# Antibody Fv designs against 30S ribosomal protein S15

Target, 30S ribosomal protein S15 from Halobacteria: MEERVVELAEAGHSPSEIGVKLRDEGVNGTPVPDVSLATGKKVTEILEEHDAEPELPEDLRNLMERAVRLREHMDENPGDHQNKRALQNSEAKIRRLVDYYRGDELDETFTYSYDAAVDLLE

Starting Fv, with heavy (HC) and light (LC) chains each numbered sequentially: VH: QVQLQQSGPEDVKPGASVKISCKASGYDDDDFDFIWNWVKQSPGKGLEWLAHIIFSVIIQYNPSLKSRATLTVDKSSSTVYLELRSLTSEDSSVYYCARLVLGGGGYYFDYWGQGTTVTVSS VL: DIVMTQTPSSLPVSLGDQASISCRSSQSGKKRGAKPRTEWYLQKPGQSPKLLIYKSSNLASGVPDRFSGSGSGTDFTLKISRVEAEDLGIYYCFQKSEDNRTFGAGTKLELK

This is the structural model for those sequences.
Amino acid sequence: MEERVVELAEAGHSPSEIGVKLRDEGVNGTPVPDVSLATGKKVTEILEEHDAEPELPEDLRNLMERAVRLREHMDENPGDHQNKRALQNSEAKIRRLVDYYRGDELDETFTYSYDAAVDLLE
Amino acid sequence: QVQLQQSGPEDVKPGASVKISCKASGYDDDDFDFIWNWVKQSPGKGLEWLAHIIFSVIIQYNPSLKSRATLTVDKSSSTVYLELRSLTSEDSSVYYCARLVLGGGGYYFDYWGQGTTVTVSS
Amino acid sequence: DIVMTQTPSSLPVSLGDQASISCRSSQSGKKRGAKPRTEWYLQKPGQSPKLLIYKSSNLASGVPDRFSGSGSGTDFTLKISRVEAEDLGIYYCFQKSEDNRTFGAGTKLELK
Repeated sequence: MEERVVELAEAGHSPSEIGVKLRDEGVNGTPVPDVSLATGKKVTEILEEHDAEPELPEDLRNLMERAVRLREHMDENPGDHQNKRALQNSEAKIRRLVDYYRGDELDETFTYSYDAAVDLLE
Repeated sequence: QVQLQQSGPEDVKPGASVKISCKASGYDDDDFDFIWNWVKQSPGKGLEWLAHIIFSVIIQYNPSLKSRATLTVDKSSSTVYLELRSLTSEDSSVYYCARLVLGGGGYYFDYWGQGTTVTVSS
Repeated sequence: DIVMTQTPSSLPVSLGDQASISCRSSQSGKKRGAKPRTEWYLQKPGQSPKLLIYKSSNLASGVPDRFSGSGSGTDFTLKISRVEAEDLGIYYCFQKSEDNRTFGAGTKLELK
């Protein structure tokens, strides 16, 4: 179980993505609907214990932090449509950099989403 | 096509500052500000990465610069600047700018400036 | 910190020879979520460097297919299937990590 968690993290999946993959694909064909119930540990705890916490390139991390802050500002200020365009532009830049790093500093299957960004930045 | 033209050679004394310009000219595309790098090449030595700027806003410096460097971008003139302060004889080198471009067909390539020789003489 | 060890430092060849250049990263830092890959640059005499290979094996635009890159983990190789005169110069490998960007010391490809 914990070995598979580490394998998925080394492939570039976020803790949230790992949980979903284990639920859907399982370990050795046996679905794992809840890693915490099966192991007594959160995915993030397992990764920390195996020194397998995901790393992001610093420049990508900085862009993702800016996008998260911008989205949080928009949630606090509904109706600010200029910030919606700024967020869309920021996310396009993130995806461009992800495409560049995919298969190099990032796993070939890495994808950007807001939820993945929040997971990886915490 | 696209060319990077750097400012001319600098002869300066220890403790001085220099500001090297790197101007993109010719046909340019949406990718102008994707990734710019600055690279140093000392006489008879190899290459040393100094800094990059990504999308004109995310800047990282090699720690060896010890906060003596500042990168800036003037998008209106398609020019990137590297300022180096508190120069010593160890800063005597050729300084290159380079930009990464996504080409037709989805393959990356780069453009480099011709290099700027900085000589710091005591 | 990453140390990039590039071998050989000098590679004398005849035109038409196959050439092989190695680059090894020290892996002294932690690597999670990705497997670092290399870029390869050529600096011809009197010219600026130029990107040949990115992501260990992808040819940059305009680079002839006699160049190939390979490797994974800590060991990477650039190969030239048939050396031409325009291939002479100094080859550098380059690796990025979260907080480190490091060139190898270079390999001079030169005529015997």

All structures were predicted, and the binding outcomes were computed from their interfaces rather than measured.

## HC p.Tyr108Phe, LC p.Lys55Asn

The starting Fv, the first parent sequence, could not be placed reliably on the target, so its contacts were unknown. Removing the HC Tyr108 hydroxyl and LC Lys55 charge reduced predicted binding. The mutant's placement was also uncertain, leaving the cause open.

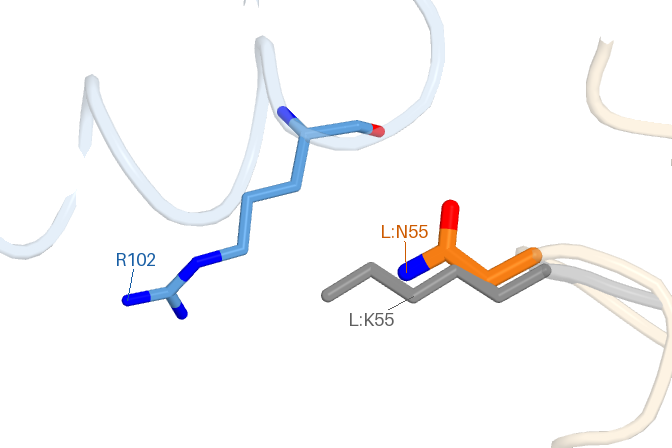
LC p.Lys55Asn near target Arg102, with the old side chain gray, the new one orange and the target blue. In every panel, a dashed line is a polar contact in that particular model; the description keeps to bonds found in a majority of the models.

## LC p.Lys35Asn, p.Glu39Met, p.Lys55Arg

Two CDR-L1 residues lost their charges, and CDR-L2 exchanged one base for another, all at positions without known partners. This mutant was a poorer predicted binder, again with no dependable interface to explain why.

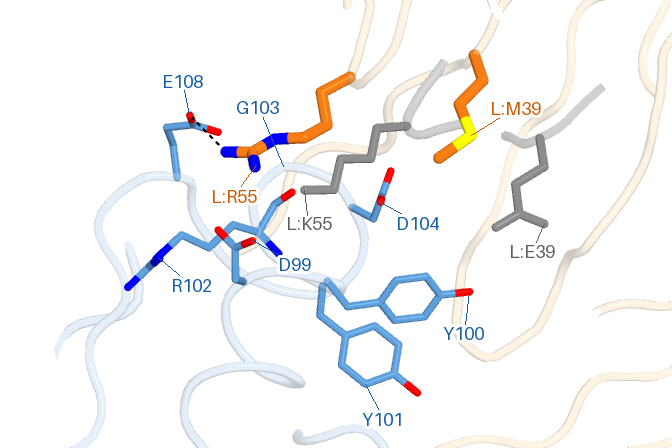
LC p.Lys55Arg and p.Glu39Met beside target Asp99 to Asp104.

## LC p.Glu98Arg

This mutation reversed a charge in CDR-L3, whose contacts were still undefined. Predicted binding was reduced. No clear pose emerged, suggesting that a positive charge here was not enough for this acidic target.

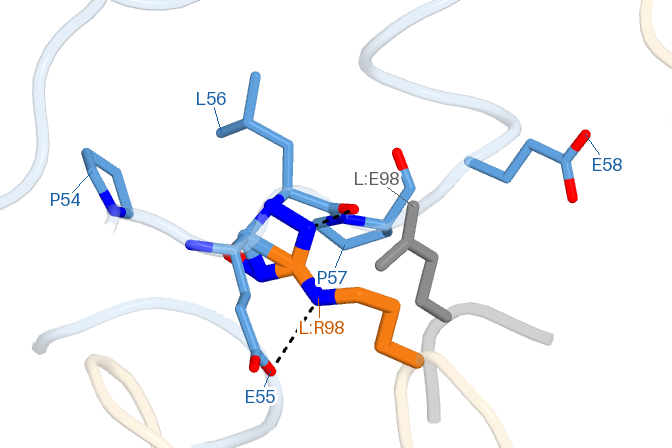
LC p.Glu98Arg beside target Pro54 to Glu58.

## LC p.Arg32Lys, p.Arg37Ser, p.Glu98Asn

Two CDR-L1 arginines and the CDR-L3 glutamate, none with established contacts, were replaced together. Predicted binding improved greatly, and the mutant became the parent sequence.

In the now defined pose, LC Ser37 hydrogen-bonded to target Asp104 and rested against Glu105. LC Asn98 hydrogen-bonded to the backbone of target Leu56 and Glu58, while LC Lys32 grazed target Glu55. Small polar groups may have suited these acidic loops, but no mutation could be credited individually.

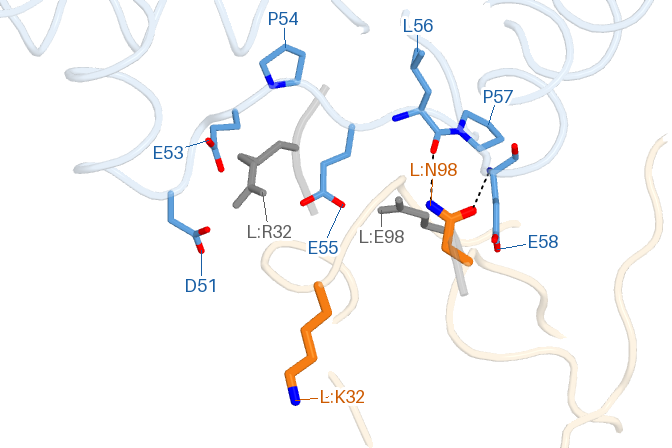
LC p.Glu98Asn and p.Arg32Lys near target Asp51 and Glu53 to Glu58.

## HC p.Val57Glu, LC p.Asn98Arg

HC Val57 had only brushed target Arg66, whereas LC Asn98 held the backbone of target Leu56 and Glu58. Predicted binding was essentially unchanged, and the parent sequence stayed. HC Glu57 formed salt bridges with target Arg66 and Lys93. LC Arg98 paired with target Glu55 but lost the backbone bonds, so gains and losses may have cancelled.

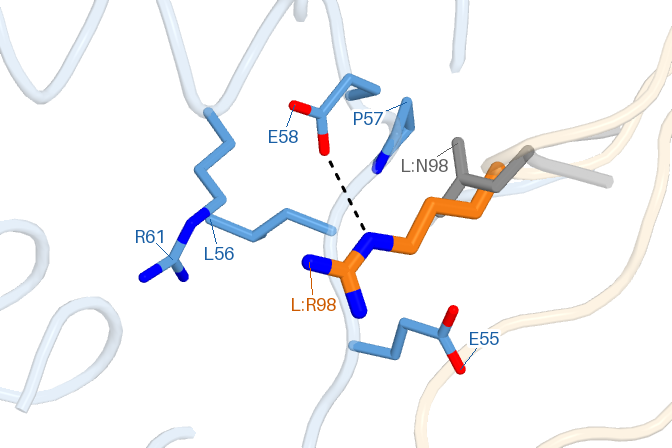
LC p.Asn98Arg near target Glu55 to Glu58 and Arg61.

## LC p.Lys31Arg

LC Lys31 in CDR-L1 had lain at the edge of target Asp51. Arginine made little difference to predicted binding and was not retained. It lay along target Glu55 to Pro57, hydrogen-bonded to the Leu56 backbone and formed a salt bridge with Glu105; why this brought no gain was unclear.

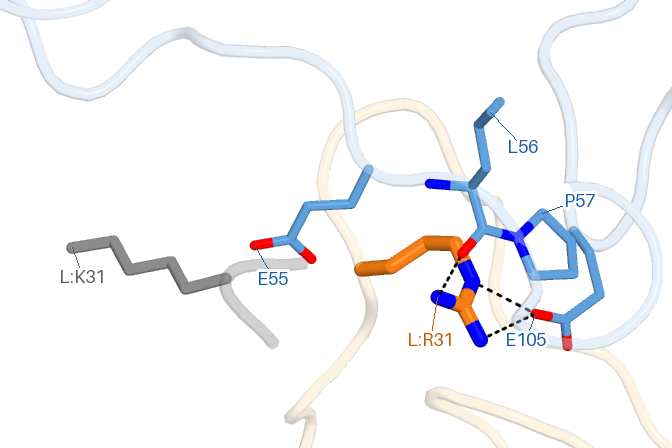
LC p.Lys31Arg with target Glu55, Leu56, Pro57 and Glu105.

## HC p.Phe55Gln

HC Phe55 in CDR-H2 had nestled against target Leu63, Lys93 and Arg96. The glutamine mutant was a far poorer predicted binder, with no reliable pose. A flexible amide probably could not replace a ring covering the leucine and the nonpolar stems of the basic residues.

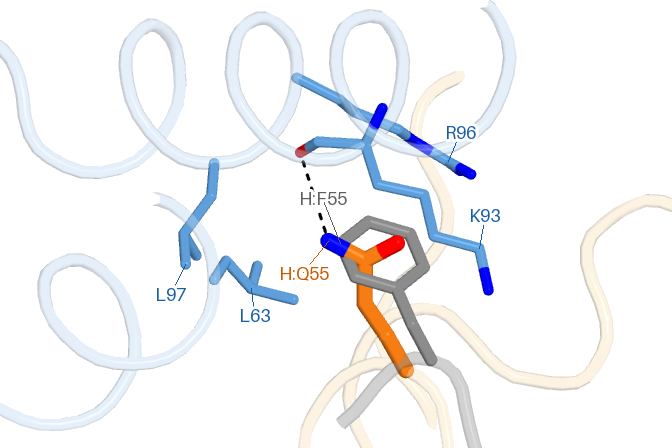
HC p.Phe55Gln among target Leu63, Lys93, Arg96 and Leu97.

## HC p.Ile58Phe

HC Ile58 had rested on target Asp59, Asn62 and Leu63. Predicted binding held level, so the parent sequence remained. The ring covered the same helical patch. Elsewhere, HC Phe55 reached target Leu97 and new hydrogen bonds appeared, perhaps offset by LC packing lost at target Pro57 and Glu105.

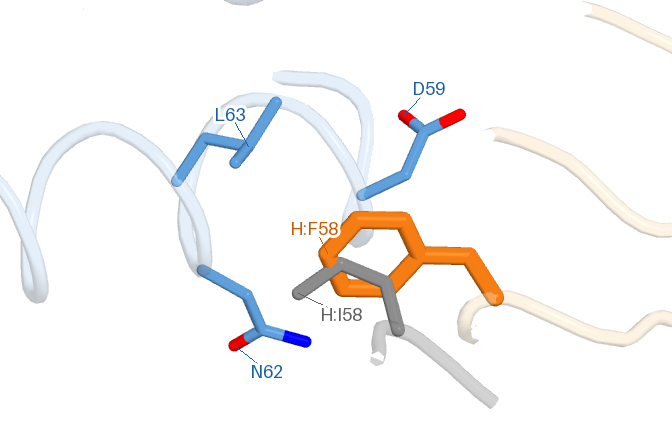
HC p.Ile58Phe against target Asp59, Asn62 and Leu63.

## HC p.Phe55Trp, LC p.Ser37Tyr

Larger rings replaced HC Phe55, which touched target Leu63, Lys93 and Arg96, and LC Ser37, which bonded to target Asp104. Predicted binding was reduced. HC Trp55 hydrogen-bonded to the target Lys93 backbone but left Leu63, and LC Tyr37 moved its hydrogen bond to target Tyr100. Either ring may have been too bulky.

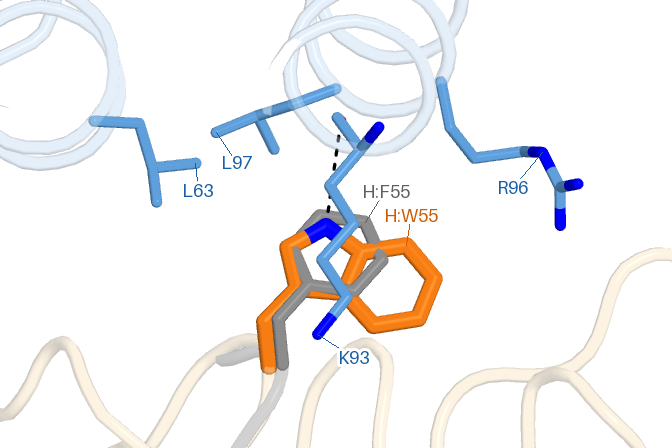
HC p.Phe55Trp among target Leu63, Lys93, Arg96 and Leu97.

## HC p.Ile58Phe, LC p.Lys31Arg

Two earlier mutations were combined, replacing the HC isoleucine on target Asp59, Asn62 and Leu63 and the LC lysine near target Asp51. The result was a better predicted binder and the new parent sequence.

HC Phe58 kept the same partners, while LC Arg31 lay along target Glu55 to Pro57 and paired with Glu105. The pose shifted, giving LC Lys32 backbone bonds to target Asp51 and Glu55, and LC Lys35 one to target Asp104. Since neither mutation helped alone, the gain probably came from their joint reseating of the Fv.

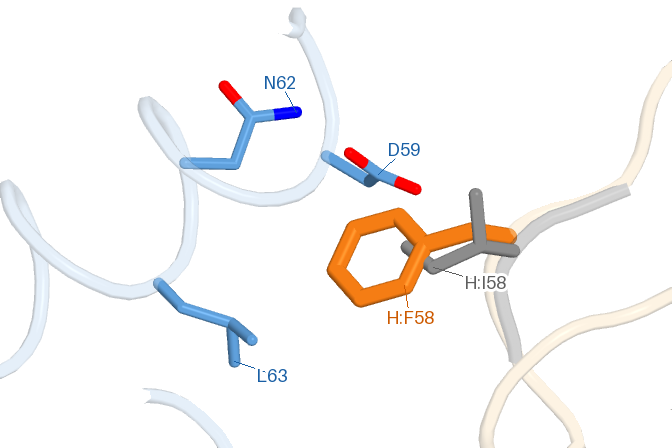
HC p.Ile58Phe beside target Asp59, Asn62 and Leu63.

## LC p.Ala34Gly, p.Asn98Gln

In the shifted pose, LC Ala34 leaned on target Glu105, which LC Asn98 only skimmed. Predicted binding stayed about the same, and neither mutation was kept. LC Gln98 hydrogen-bonded to target Leu56 and Glu105, possibly compensating for looser packing by LC Gly34 and Arg31.

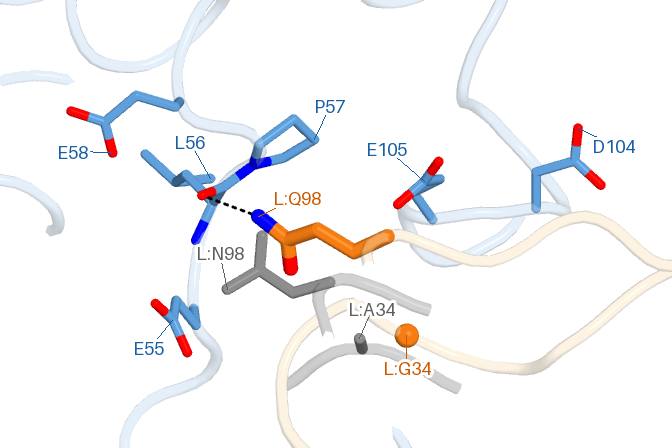
LC p.Asn98Gln and p.Ala34Gly near target Glu55 to Glu58, Asp104 and Glu105.

## HC p.Phe55Tyr, p.Phe58Gly, p.Leu100Met

HC Phe55 had covered target Leu63, Lys93, Arg96 and Leu97; HC Phe58, target Asp59, Asn62 and Leu63; and HC Leu100, target Tyr100. Predicted binding was sharply reduced, and the pose became uncertain. Deleting one ring and adding a hydroxyl to another plausibly spoiled the nonpolar packing, although methionine may also have contributed.

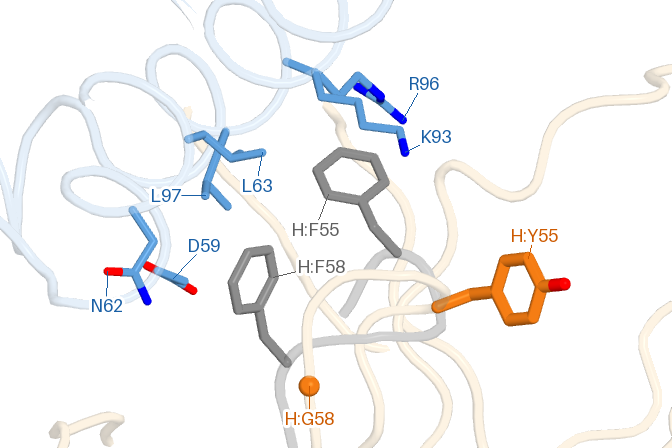
HC p.Phe55Tyr and p.Phe58Gly with target Asp59, Asn62, Leu63, Lys93, Arg96 and Leu97.

## HC p.Ile35Asn

HC Ile35 in CDR-H1 had pressed against target Tyr100. Asparagine alone made a much poorer predicted binder that could not be placed dependably. The tyrosine ring probably needed a nonpolar neighbor, though the isoleucine may also have supported the antibody's loops.

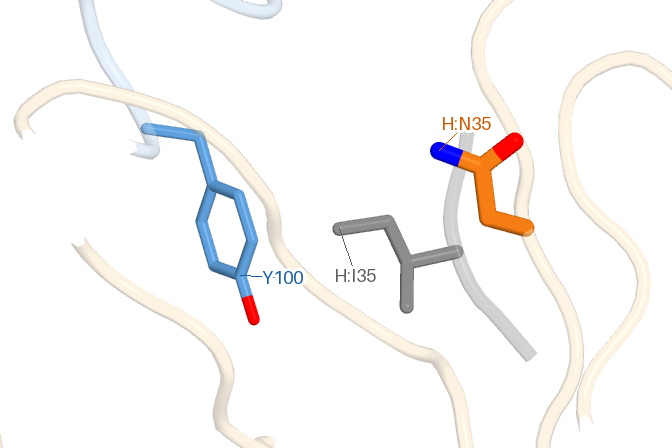
HC p.Ile35Asn beside target Tyr100.

## HC p.Phe34Ile, p.Phe58Met, p.Leu102Arg

HC Phe34 had touched target Arg96 and Tyr100, HC Phe58 the patch around target Leu63, and HC Leu102 target Arg96. A large reduction in predicted binding followed, with no trustworthy pose. Possible causes were the loss of the rings and repulsion between the new arginine and target Arg96.

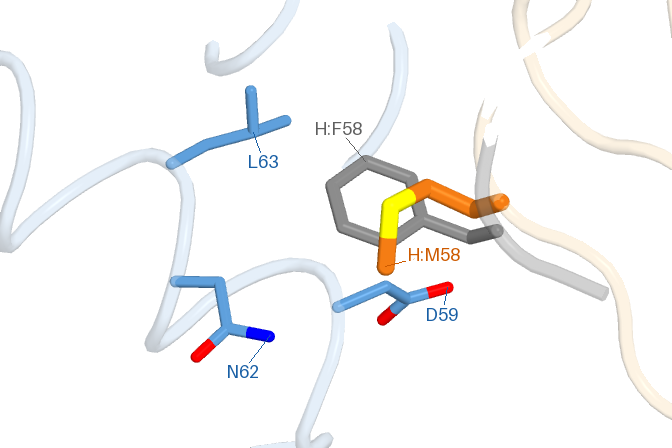
HC p.Phe58Met near target Asp59, Asn62 and Leu63.

## HC p.Val57Glu

HC Val57 had no stable partner in the parent sequence. Glutamate, this time alone, improved predicted binding and was carried forward. Its salt bridges with target Arg66 and Lys93 likely put an idle position to use. Earlier, LC p.Asn98Arg or the different pose may have masked this benefit.

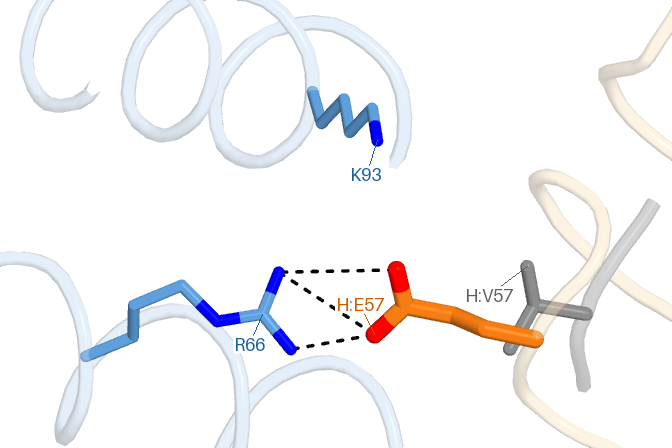
HC p.Val57Glu with target Arg66 and Lys93.

## HC p.Ile54Val, LC p.Asn98Arg

HC Ile54 had made glancing contact with target Asp59, Leu97 and Tyr101, as had LC Asn98 with target Glu105. With predicted binding about level, the parent sequence was kept. Both new residues remained marginal, and LC Arg101 took over the salt bridge to target Glu105 from LC Arg31, perhaps an even exchange.

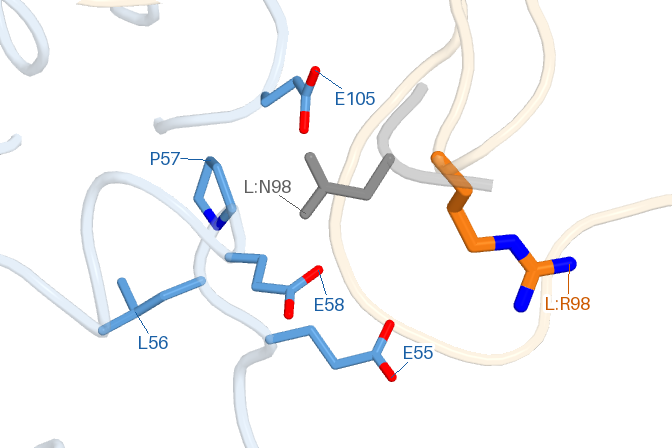
LC p.Asn98Arg near target Glu55 to Glu58 and Glu105.

## HC p.Ile54Thr, LC p.Glu39His

HC Ile54 had just reached target Asp59, Leu97 and Tyr101, and LC Glu39 had grazed target Tyr100. This mutant was a far poorer predicted binder and lacked a clear pose. Such light contacts did not explain the loss; either residue may have helped shape the binding loops.

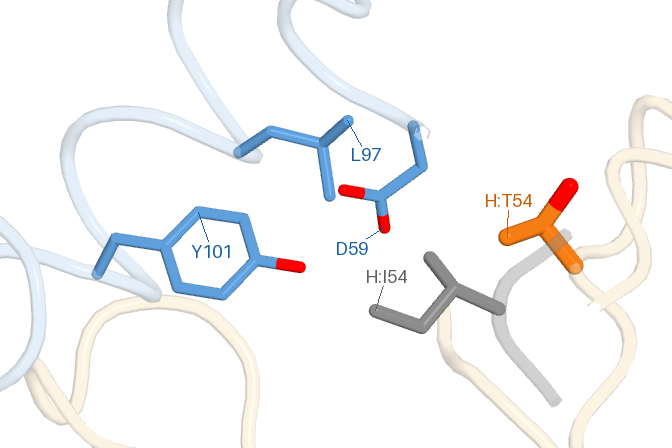
HC p.Ile54Thr near target Asp59, Leu97 and Tyr101.

## The final design

The best design carried HC p.Val57Glu and p.Ile58Phe with LC p.Lys31Arg, p.Arg32Lys, p.Arg37Ser and p.Glu98Asn. It was a far better predicted binder than the starting Fv, with a confidently modelled interface.

Final sequence: VH: QVQLQQSGPEDVKPGASVKISCKASGYDDDDFDFIWNWVKQSPGKGLEWLAHIIFSEFIQYNPSLKSRATLTVDKSSSTVYLELRSLTSEDSSVYYCARLVLGGGGYYFDYWGQGTTVTVSS VL: DIVMTQTPSSLPVSLGDQASISCRSSQSGKRKGAKPSTEWYLQKPGQSPKLLIYKSSNLASGVPDRFSGSGSGTDFTLKISRVEAEDLGIYYCFQKSNDNRTFGAGTKLELK

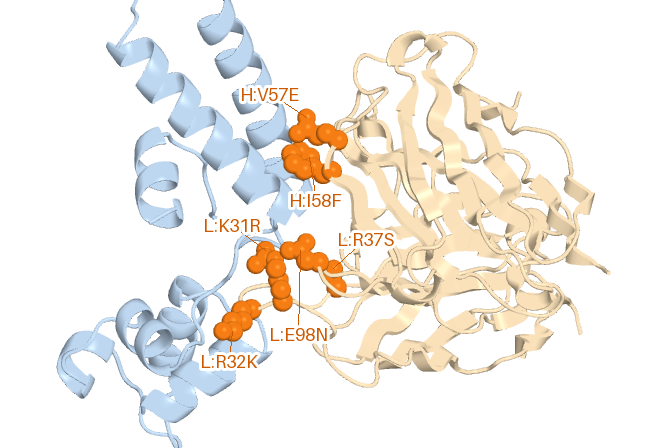
The final complex, with the target pale blue, the Fv pale orange and the mutated side chains as orange spheres.

## What the predictions favored

On the target's helices, the predictions favored nonpolar packing bordered by acids. HC Phe55 and Phe58 covered the surface around target Leu63, while HC Phe34, Ile35, Leu100, Leu102 and Tyr108 gathered around target Arg96 and Tyr100. HC Glu57 paired with target Arg66 and Lys93, and HC Asp31 with target Arg96.

On the acidic loops, they favored bases and small hydrogen-bonding groups. LC Arg31, Lys32 and Lys96 paired with target Glu105, Asp51 and Asp104, respectively. LC Ser37 also bonded to target Asp104, and LC Lys55 to the backbone just before it. LC Arg31 helped only together with HC Phe58.

The clearest changes to avoid were polar amides at HC 35 and 55. Bulkier rings at HC 55 and LC 37, removal of the HC 34 or 58 rings, arginine at HC 102 and threonine at HC 54 were also suspect, but were tested only in combinations. Arginine at LC 98 never appeared in a better predicted binder, despite the acids nearby.